Student: The target is the transcription regulator PadR N-terminal domain-containing protein from unclassified Candidatus Bathyarchaeota.

Target sequence: MPKPQGSCGATKMKILAIISNNGDDGQESYGYDIWRTMKESFHIYLDDKDIGNVYHHLNDLCALNYVSRDDSVPDGRCFYNVTDEGRAVKTKYSQYVEILKSGK

Starting nanobody, numbered sequentially: QVQLVETGGGSVQAGDSLTLSCAASERIDSFLRVGWYRQVPGKEREPVAALFIRDGDTNYADSVEGRFTISRDNAKNTMYLRMSSLKPEDTAVYYCAAKKRVSGSRFETYWGQGTQVTVSS

A model of the two together, with the target as the first chain:
């Protein structure tokens, strides 16, 4: 069944773009920072309560093997990186990477 | 391929101190972060201490805070876990790990072979 217009897919692609962009800068991504970037750069999930939506999408992305989760830091943060499979769909999120790089 | 080799494990009494070493085949400054983990048979490996290389930030599991210190010596390509006030519940196999950017946005974690620490009451 095709998804209704791409609101679900677009949100996951924005998250992939954030993780990919951070990785291009040599930095890991964690949930709070991803949520903050969704709010600041894509103007979605503006309420603090919406951070749970980011974690749900991250779980889905891990299940799709587009994102890997690293829980190896004792302070409880999980870090996220794009996998080879996630990078294979770059054409679907590259427009969002351009938005992040432009910053304006 | 990064190689990590732990040394310094052994058997000690409760209250003793012990320092673990982890020699790396590359400069410590080439890593994003380094850390120590431990595993008790039948349980999952758990993180114990981490050191973020760029900013020098450290963090520790609650169970070891104030007793364990992660550090490094760049000249020797070695990181350390200084363990003081050891308790029987610190008994485990300890692993060092290092995370590195390998290309573009790709990261890999490298692990040592592990070293046994046994703390007797």
């Amino acid at each position: 069944m095709p998804k209704p217009q791409g609101s679900c897919g677009a949100t996951k692609m924005k998250i992939l773009a954030i993780i990919s962009n951070n990785g291009d800068d040599g930095q890991e991504s964690y949930g709070y920072d991803i949520w903050r970037t969704m709010k600041e750069s894509f103007h979605i999930y503006l309420d603090d309560k919406d951070i749970g939506n980011v974690y749900h999408h991250l779980n889905d992305l891990c299940a799709l093997n587009y994102v890997s989760r690293d829980d190896s830091v004792p302070d409880g943060r999980c870090f996220y990186n794009v996998t080879d499979e996630g990078r294979a769909v770059k054409t679907k999120y590259s427009q969002y990477v351009e938005i992040l790089k432009s910053g304006k | 391929q990064v190689q990590l080799v732990e040394t310094g494990g052994g058997s000690v009494q409760a209250g003793d101190s012990l320092t673990l070493s982890c020699a790396a085949s590359e400069r410590i400054d080439s890593f994003l972060r380094v850390g120590w983990y431990r595993q008790v048979p039948g349980k999952e490996r758990e993180p114990v201490a981490a050191l973020f290389i760029r900013d020098g930030d450290t963090n520790y599991a609650d169970s070891v805070e104030g007793r364990f210190t992660i550090s490094r010596d760049n000249a020797k390509n070695t990181m350390y876990l200084r363990m003081s006030s050891l308790k029987p519940e610190d008994t485990a196999v300890y692993y060092c790990a290092a995370k590195k950017r390998v290309s573009g946005s790709r990261f890999e974690t490298y692990w040592g072979q592990g070293t046994q620490v046994t703390v007797s009451s």

Tutor: All the structures and binding effects we discuss are computed, not measured.

Student: The first step combines F52L and R54E in the nanobody's CDR2. What happens?

Tutor: The pair is predicted to impair binding severely, and no reliable pose emerges. Originally, F52 rests against target V73 and F79, while R54 grazes target D25, G26 and Q27. Leucine offers less surface than the ring, and glutamate brings negative charge near D25. Either could be responsible, and we keep the starting sequence as the working design.

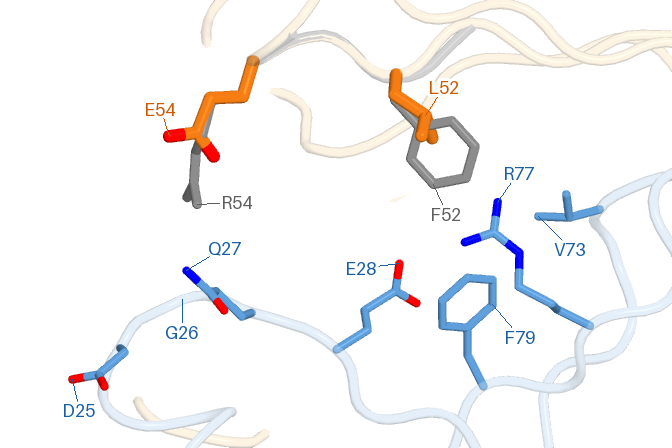
F52L and R54E overlaid on the starting pose near target D25, V73 and F79, with old side chains gray, new ones orange and target residues blue. Dashes in these pictures mark polar contacts in a single prediction; the text follows the consensus of the predictions, so the two can differ.

Student: What about F107R, in CDR3?

Tutor: It is predicted to destabilize the complex greatly. The phenylalanine lies against target G23, G26 and N81, whereas the arginine variant has no dependable placement. Glycines leave backbone exposed, which probably suits a flat ring better than a flexible, charged chain.

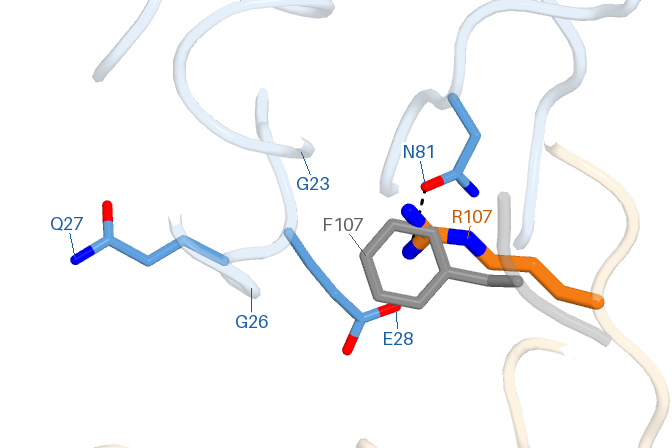
F107R beside target G23, G26 and N81.

Student: And N59Y in CDR2 with S105T in CDR3?

Tutor: Predicted binding is badly impaired, with no trustworthy pose. N59 hydrogen-bonds to target D75, and S105 touches target G23 and hydrogen-bonds to R87. Both replacements can form hydrogen bonds, but their extra bulk may spoil the geometry. Their effects can't be separated.

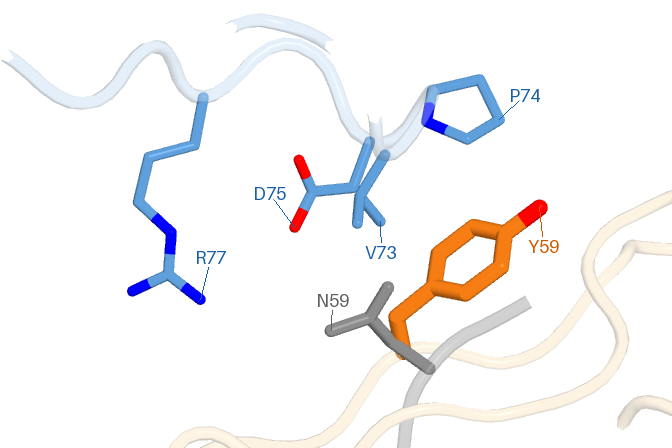
N59Y near target V73, P74, D75 and R77.

Student: How does R33I, in CDR1, fare?

Tutor: It is predicted to destabilize the complex sharply, leaving the binding mode unresolved. R33 forms salt bridges with target E28 and D70, hydrogen-bonds to S72 and leans on V73. Isoleucine could supply nonpolar contact, but it lacks the charge and reach that this acidic patch seems to need.

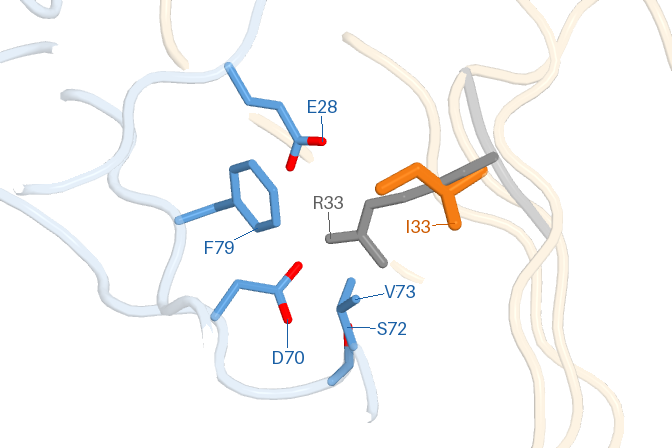
R33I superimposed on the starting pose, with target E28, D70, S72 and V73.

Student: Suppose we combine L32F, R33Y, A50E and S105P.

Tutor: That set is predicted to impair binding heavily, and no convincing pose remains. Losing R33's salt bridges may be enough. But the set also enlarges L32 against target E28, puts a charge where A50 meets the nonpolar target V73, and removes the S105 hydroxyl.

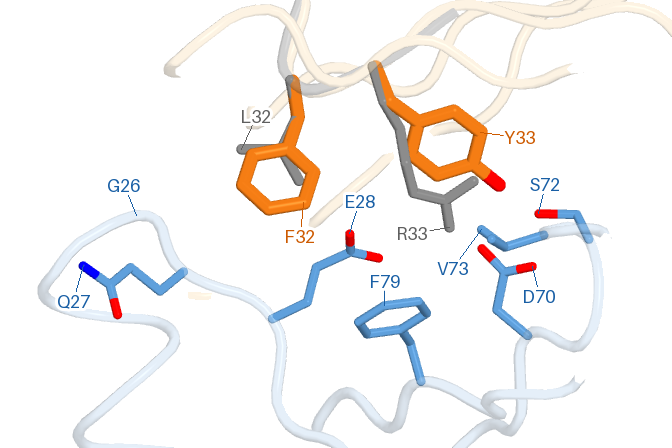
R33Y and L32F laid over the starting pose near target E28, D70 and V73.

Student: What do A50W, K99D, S105R and T109V do together?

Tutor: They are predicted to destabilize the complex drastically, with no credible placement. In CDR3, K99 pairs with target E28 and D70, which aspartate would probably repel. Tryptophan may crowd target V73, and arginine replaces a serine bonded to the positive target R87. T109 only skims target D70. No single culprit is established.

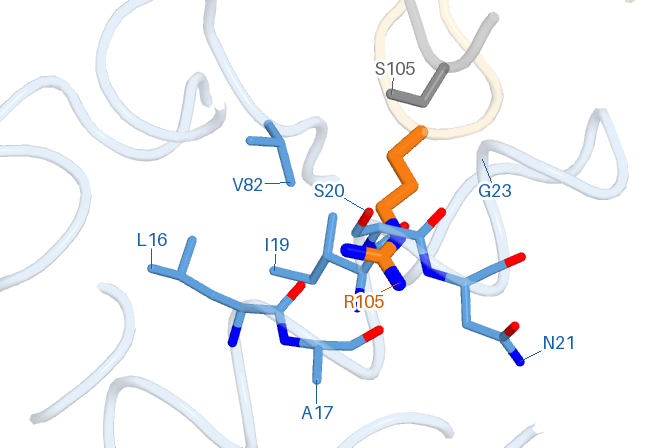
S105R overlaid on the starting pose near target I19, S20, G23 and V82.

Student: And R101K, in CDR3?

Tutor: Predicted binding is essentially unchanged. Like arginine, lysine contacts target G26 and hydrogen-bonds to the backbone of D24. It also reaches the backbone of G23, and binder S105 gains a hydrogen bond to target D24. Either long, positive donor seems adequate, and the working design retains R101.

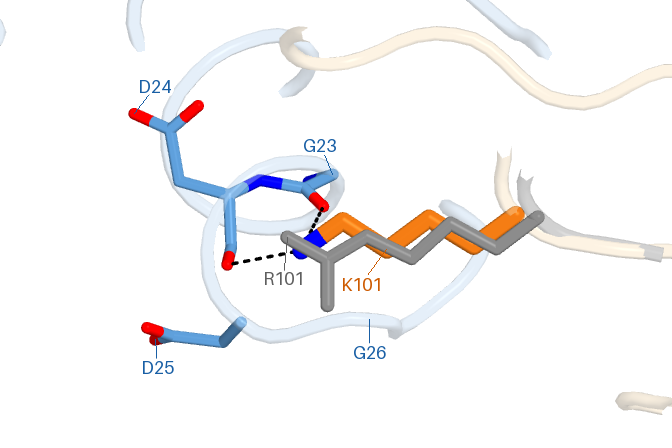
R101K alongside target G23, D24 and G26.

Student: What about R33K with S105E?

Tutor: These are predicted to impair binding severely, leaving the pose uncertain. Lysine keeps the charge, but may not bridge target E28, D70 and S72 as arginine's broad guanidinium group does. Glutamate could also be unwelcome near the acidic target D24, so this isn't a clean test of lysine.

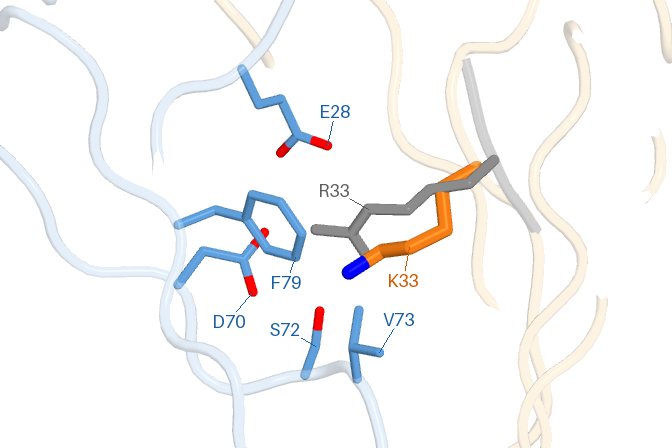
R33K superimposed on the starting pose beside target E28, D70 and S72.

Student: How does K99R turn out?

Tutor: It is predicted to improve binding, and it enters the working design. Arginine preserves lysine's salt bridges to target E28 and D70 and adds packing against D70. Meanwhile, binder F107 gains contact with target E28 as binder L32 loses it. The broader charged group plausibly fits this acidic patch more closely.

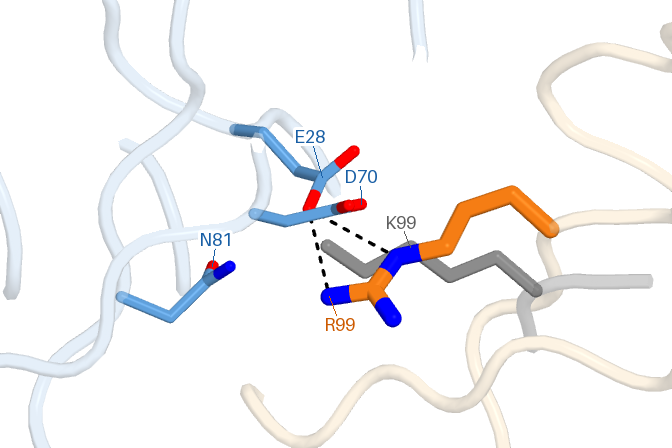
K99R with target E28, D70 and N81.

Student: Next come L32I, D57S, S103N and G104N.

Tutor: The group is predicted to stabilize the complex, so all four carry forward. I32 settles against target E28, which leucine was only brushing. N104 contacts and hydrogen-bonds to target R87, where glycine merely skimmed G23. Positions 57 and 103 make no lasting contact before or after.

Elsewhere, binder Y37 packs against target D71, binder R45 forms a salt bridge with it, and binder N59 meets target P74. Binder R99 and F107 lose packing against target E28 and N81, respectively. The new contacts may explain the gain, but no mutation earns individual credit.

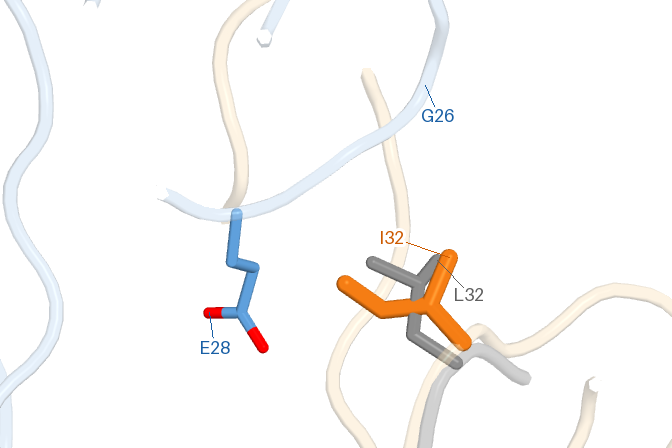
L32I next to target G26 and E28.

Student: What does S105I do?

Tutor: The change is predicted to impair binding. In the working design, serine nestles against target G23 and D24 and hydrogen-bonds to D24. Isoleucine gives up those contacts and leans on target R87 instead. A small polar side chain appears to suit this spot better, so serine stays.

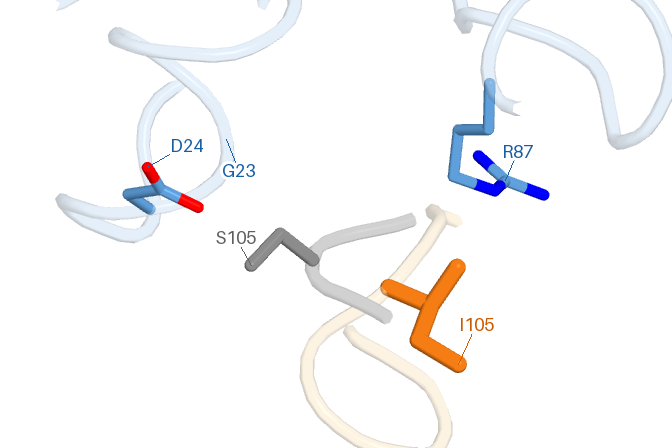
S105I among target G23, D24 and R87.

Student: And R33Y, N59D, S105T and F107S together?

Tutor: They are predicted to destabilize the complex profoundly, and no reliable pose is found. R33's salt bridge to target E28 is no longer possible, and aspartate replaces the asparagine bonded to target D75, inviting repulsion. Threonine adds bulk near target D24, while the ring covering target G23 and G26 through E28 disappears. Any of these could contribute.

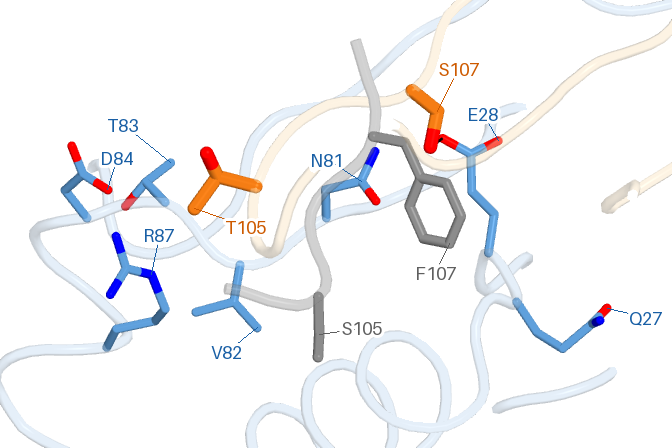
F107S and S105T near target Q27, E28, N81, V82 and R87.

Student: What about N59M with F107H?

Tutor: Binding is predicted to be strongly impaired. Methionine touches target V73, P74 and D75, but loses asparagine's hydrogen bonds to D75. Histidine keeps contact with target G23 and G26 and the backbone hydrogen bond to N81, but no longer covers Q27 and E28.

Binder A50 and R101 also lose packing against target V73 and G26, respectively, although binder S105 gains a hydrogen bond to target S20. Lost hydrogen bonds, the smaller ring, or both could account for the drop.

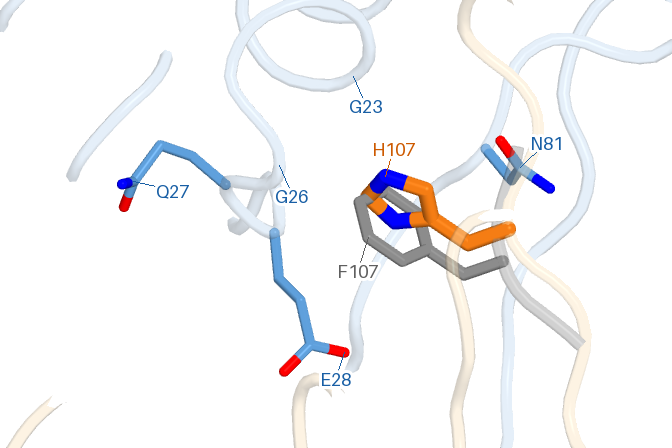
F107H with target G23, G26, Q27, E28 and N81.

Student: How do R106G and T109P, both in CDR3, fare?

Tutor: They are predicted to improve binding and join the working design. R106 only grazes target N81, V82 and D84, and glycine just brushes G23 and N81. Neither residue at 109 has a persistent contact.

Binder I32 gains packing against target G26 and Q27, and the backbone of binder N104 hydrogen-bonds to target D24. Binder R99 loses its salt bridge to target E28, while binder S105 and F107 leave target G23. Glycine's flexibility and proline's rigidity may reshape the loop, but direct contacts don't explain the gain.

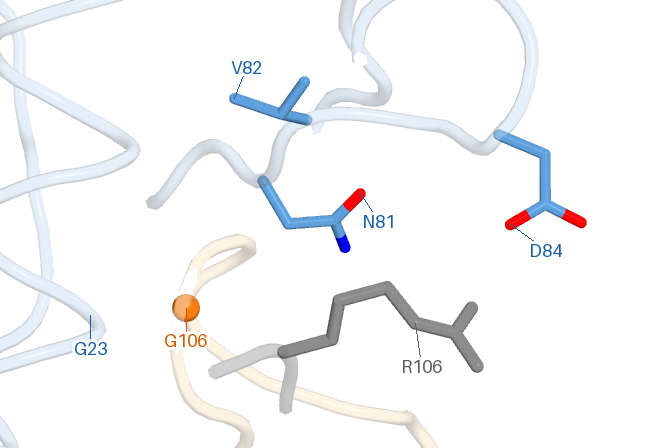
R106G near target G23, N81, V82 and D84.

Student: And R54Q?

Tutor: This mutation is predicted to destabilize the complex, and we leave it out. Glutamine hydrogen-bonds to target Q27, which arginine only skimmed, and binder A50 and F107 gain packing. However, binder I32 loses target G26, and binder N104 and S105 lose backbone hydrogen bonds to target D24 and V82. Arginine's charge may help near target D25 even without close contact.

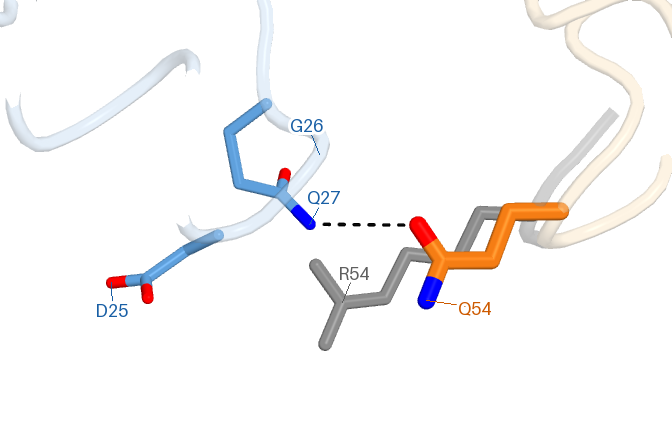
R54Q beside target D25, G26 and Q27.

Student: What follows from R33T, A50K, S105Y and F107L?

Tutor: A large impairment of binding is predicted, with no dependable pose. Threonine cannot reproduce R33's salt bridges, and lysine brings charge toward target V73. Tyrosine may not fit where S105 now hydrogen-bonds to target V82 and R87. Leucine replaces a ring now resting on target D70, F79, Y80 and N81. The blame can't be apportioned.

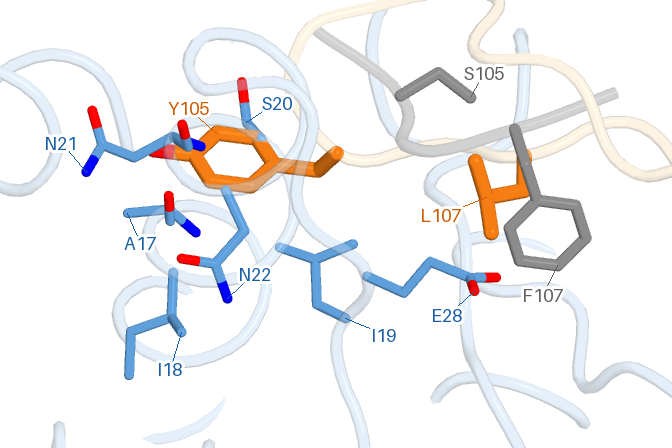
F107L and S105Y laid over the working design's pose near target I19, S20, N21 and E28.

Student: What about F52I?

Tutor: It is predicted to impair binding. Phenylalanine packs against target V73 and F79, whereas isoleucine only grazes F79. Binder I32 also loses target G26 and Q27. New polar contacts, including binder R99 with target D71 and binder N103 with target R87, apparently don't compensate. This patch seems to need the ring's reach as well as its nonpolar character.

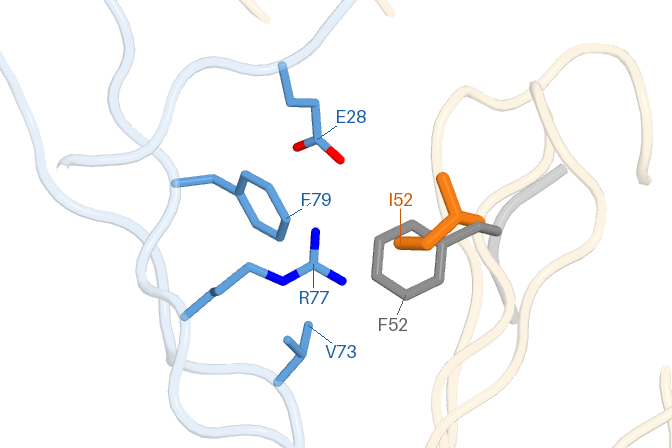
F52I with target V73, R77 and F79.

Student: Which design comes out best overall?

Tutor: The one carrying L32I, D57S, K99R, S103N, G104N, R106G and T109P. It is predicted to improve binding greatly over the start, and its modelled interface is confident.

Final sequence: QVQLVETGGGSVQAGDSLTLSCAASERIDSFIRVGWYRQVPGKEREPVAALFIRDGSTNYADSVEGRFTISRDNAKNTMYLRMSSLKPEDTAVYYCAARKRVNNSGFEPYWGQGTQVTVSS

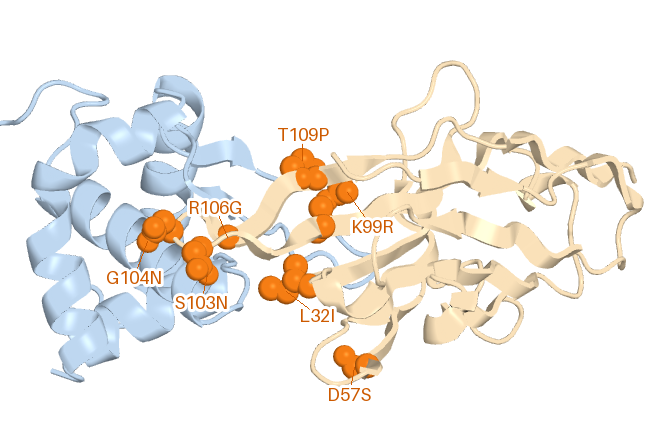
The whole final complex, with the target pale blue, the binder pale orange and side chains that differ from the start as orange spheres.

Student: So what does this target want from a binder?

Tutor: The predictions favor positive charge facing target E28 and D70, with arginine at binder positions 33 and 99. They favor phenylalanine at 52, against target V73 and F79, and at 107, against target D70 and F79 through N81. Binder S105 supplies a small hydrogen-bonding side chain near target V82 and R87. Arginine beats glutamine at 54, while lysine and arginine do about equally well at 101.

Binder I32 covers target G26 through E28, A50 meets target V73, and N59 hydrogen-bonds to target D75, though these positions only change in combinations. Framework Y37, P47 and W111 support the target loop from D71 to P74.

The predictions argue against removing R33's charge, replacing either phenylalanine, or putting a bulky nonpolar residue at 105. Adding negative charge opposite the target's acidic residues also looks risky, though that evidence comes only from combined mutations.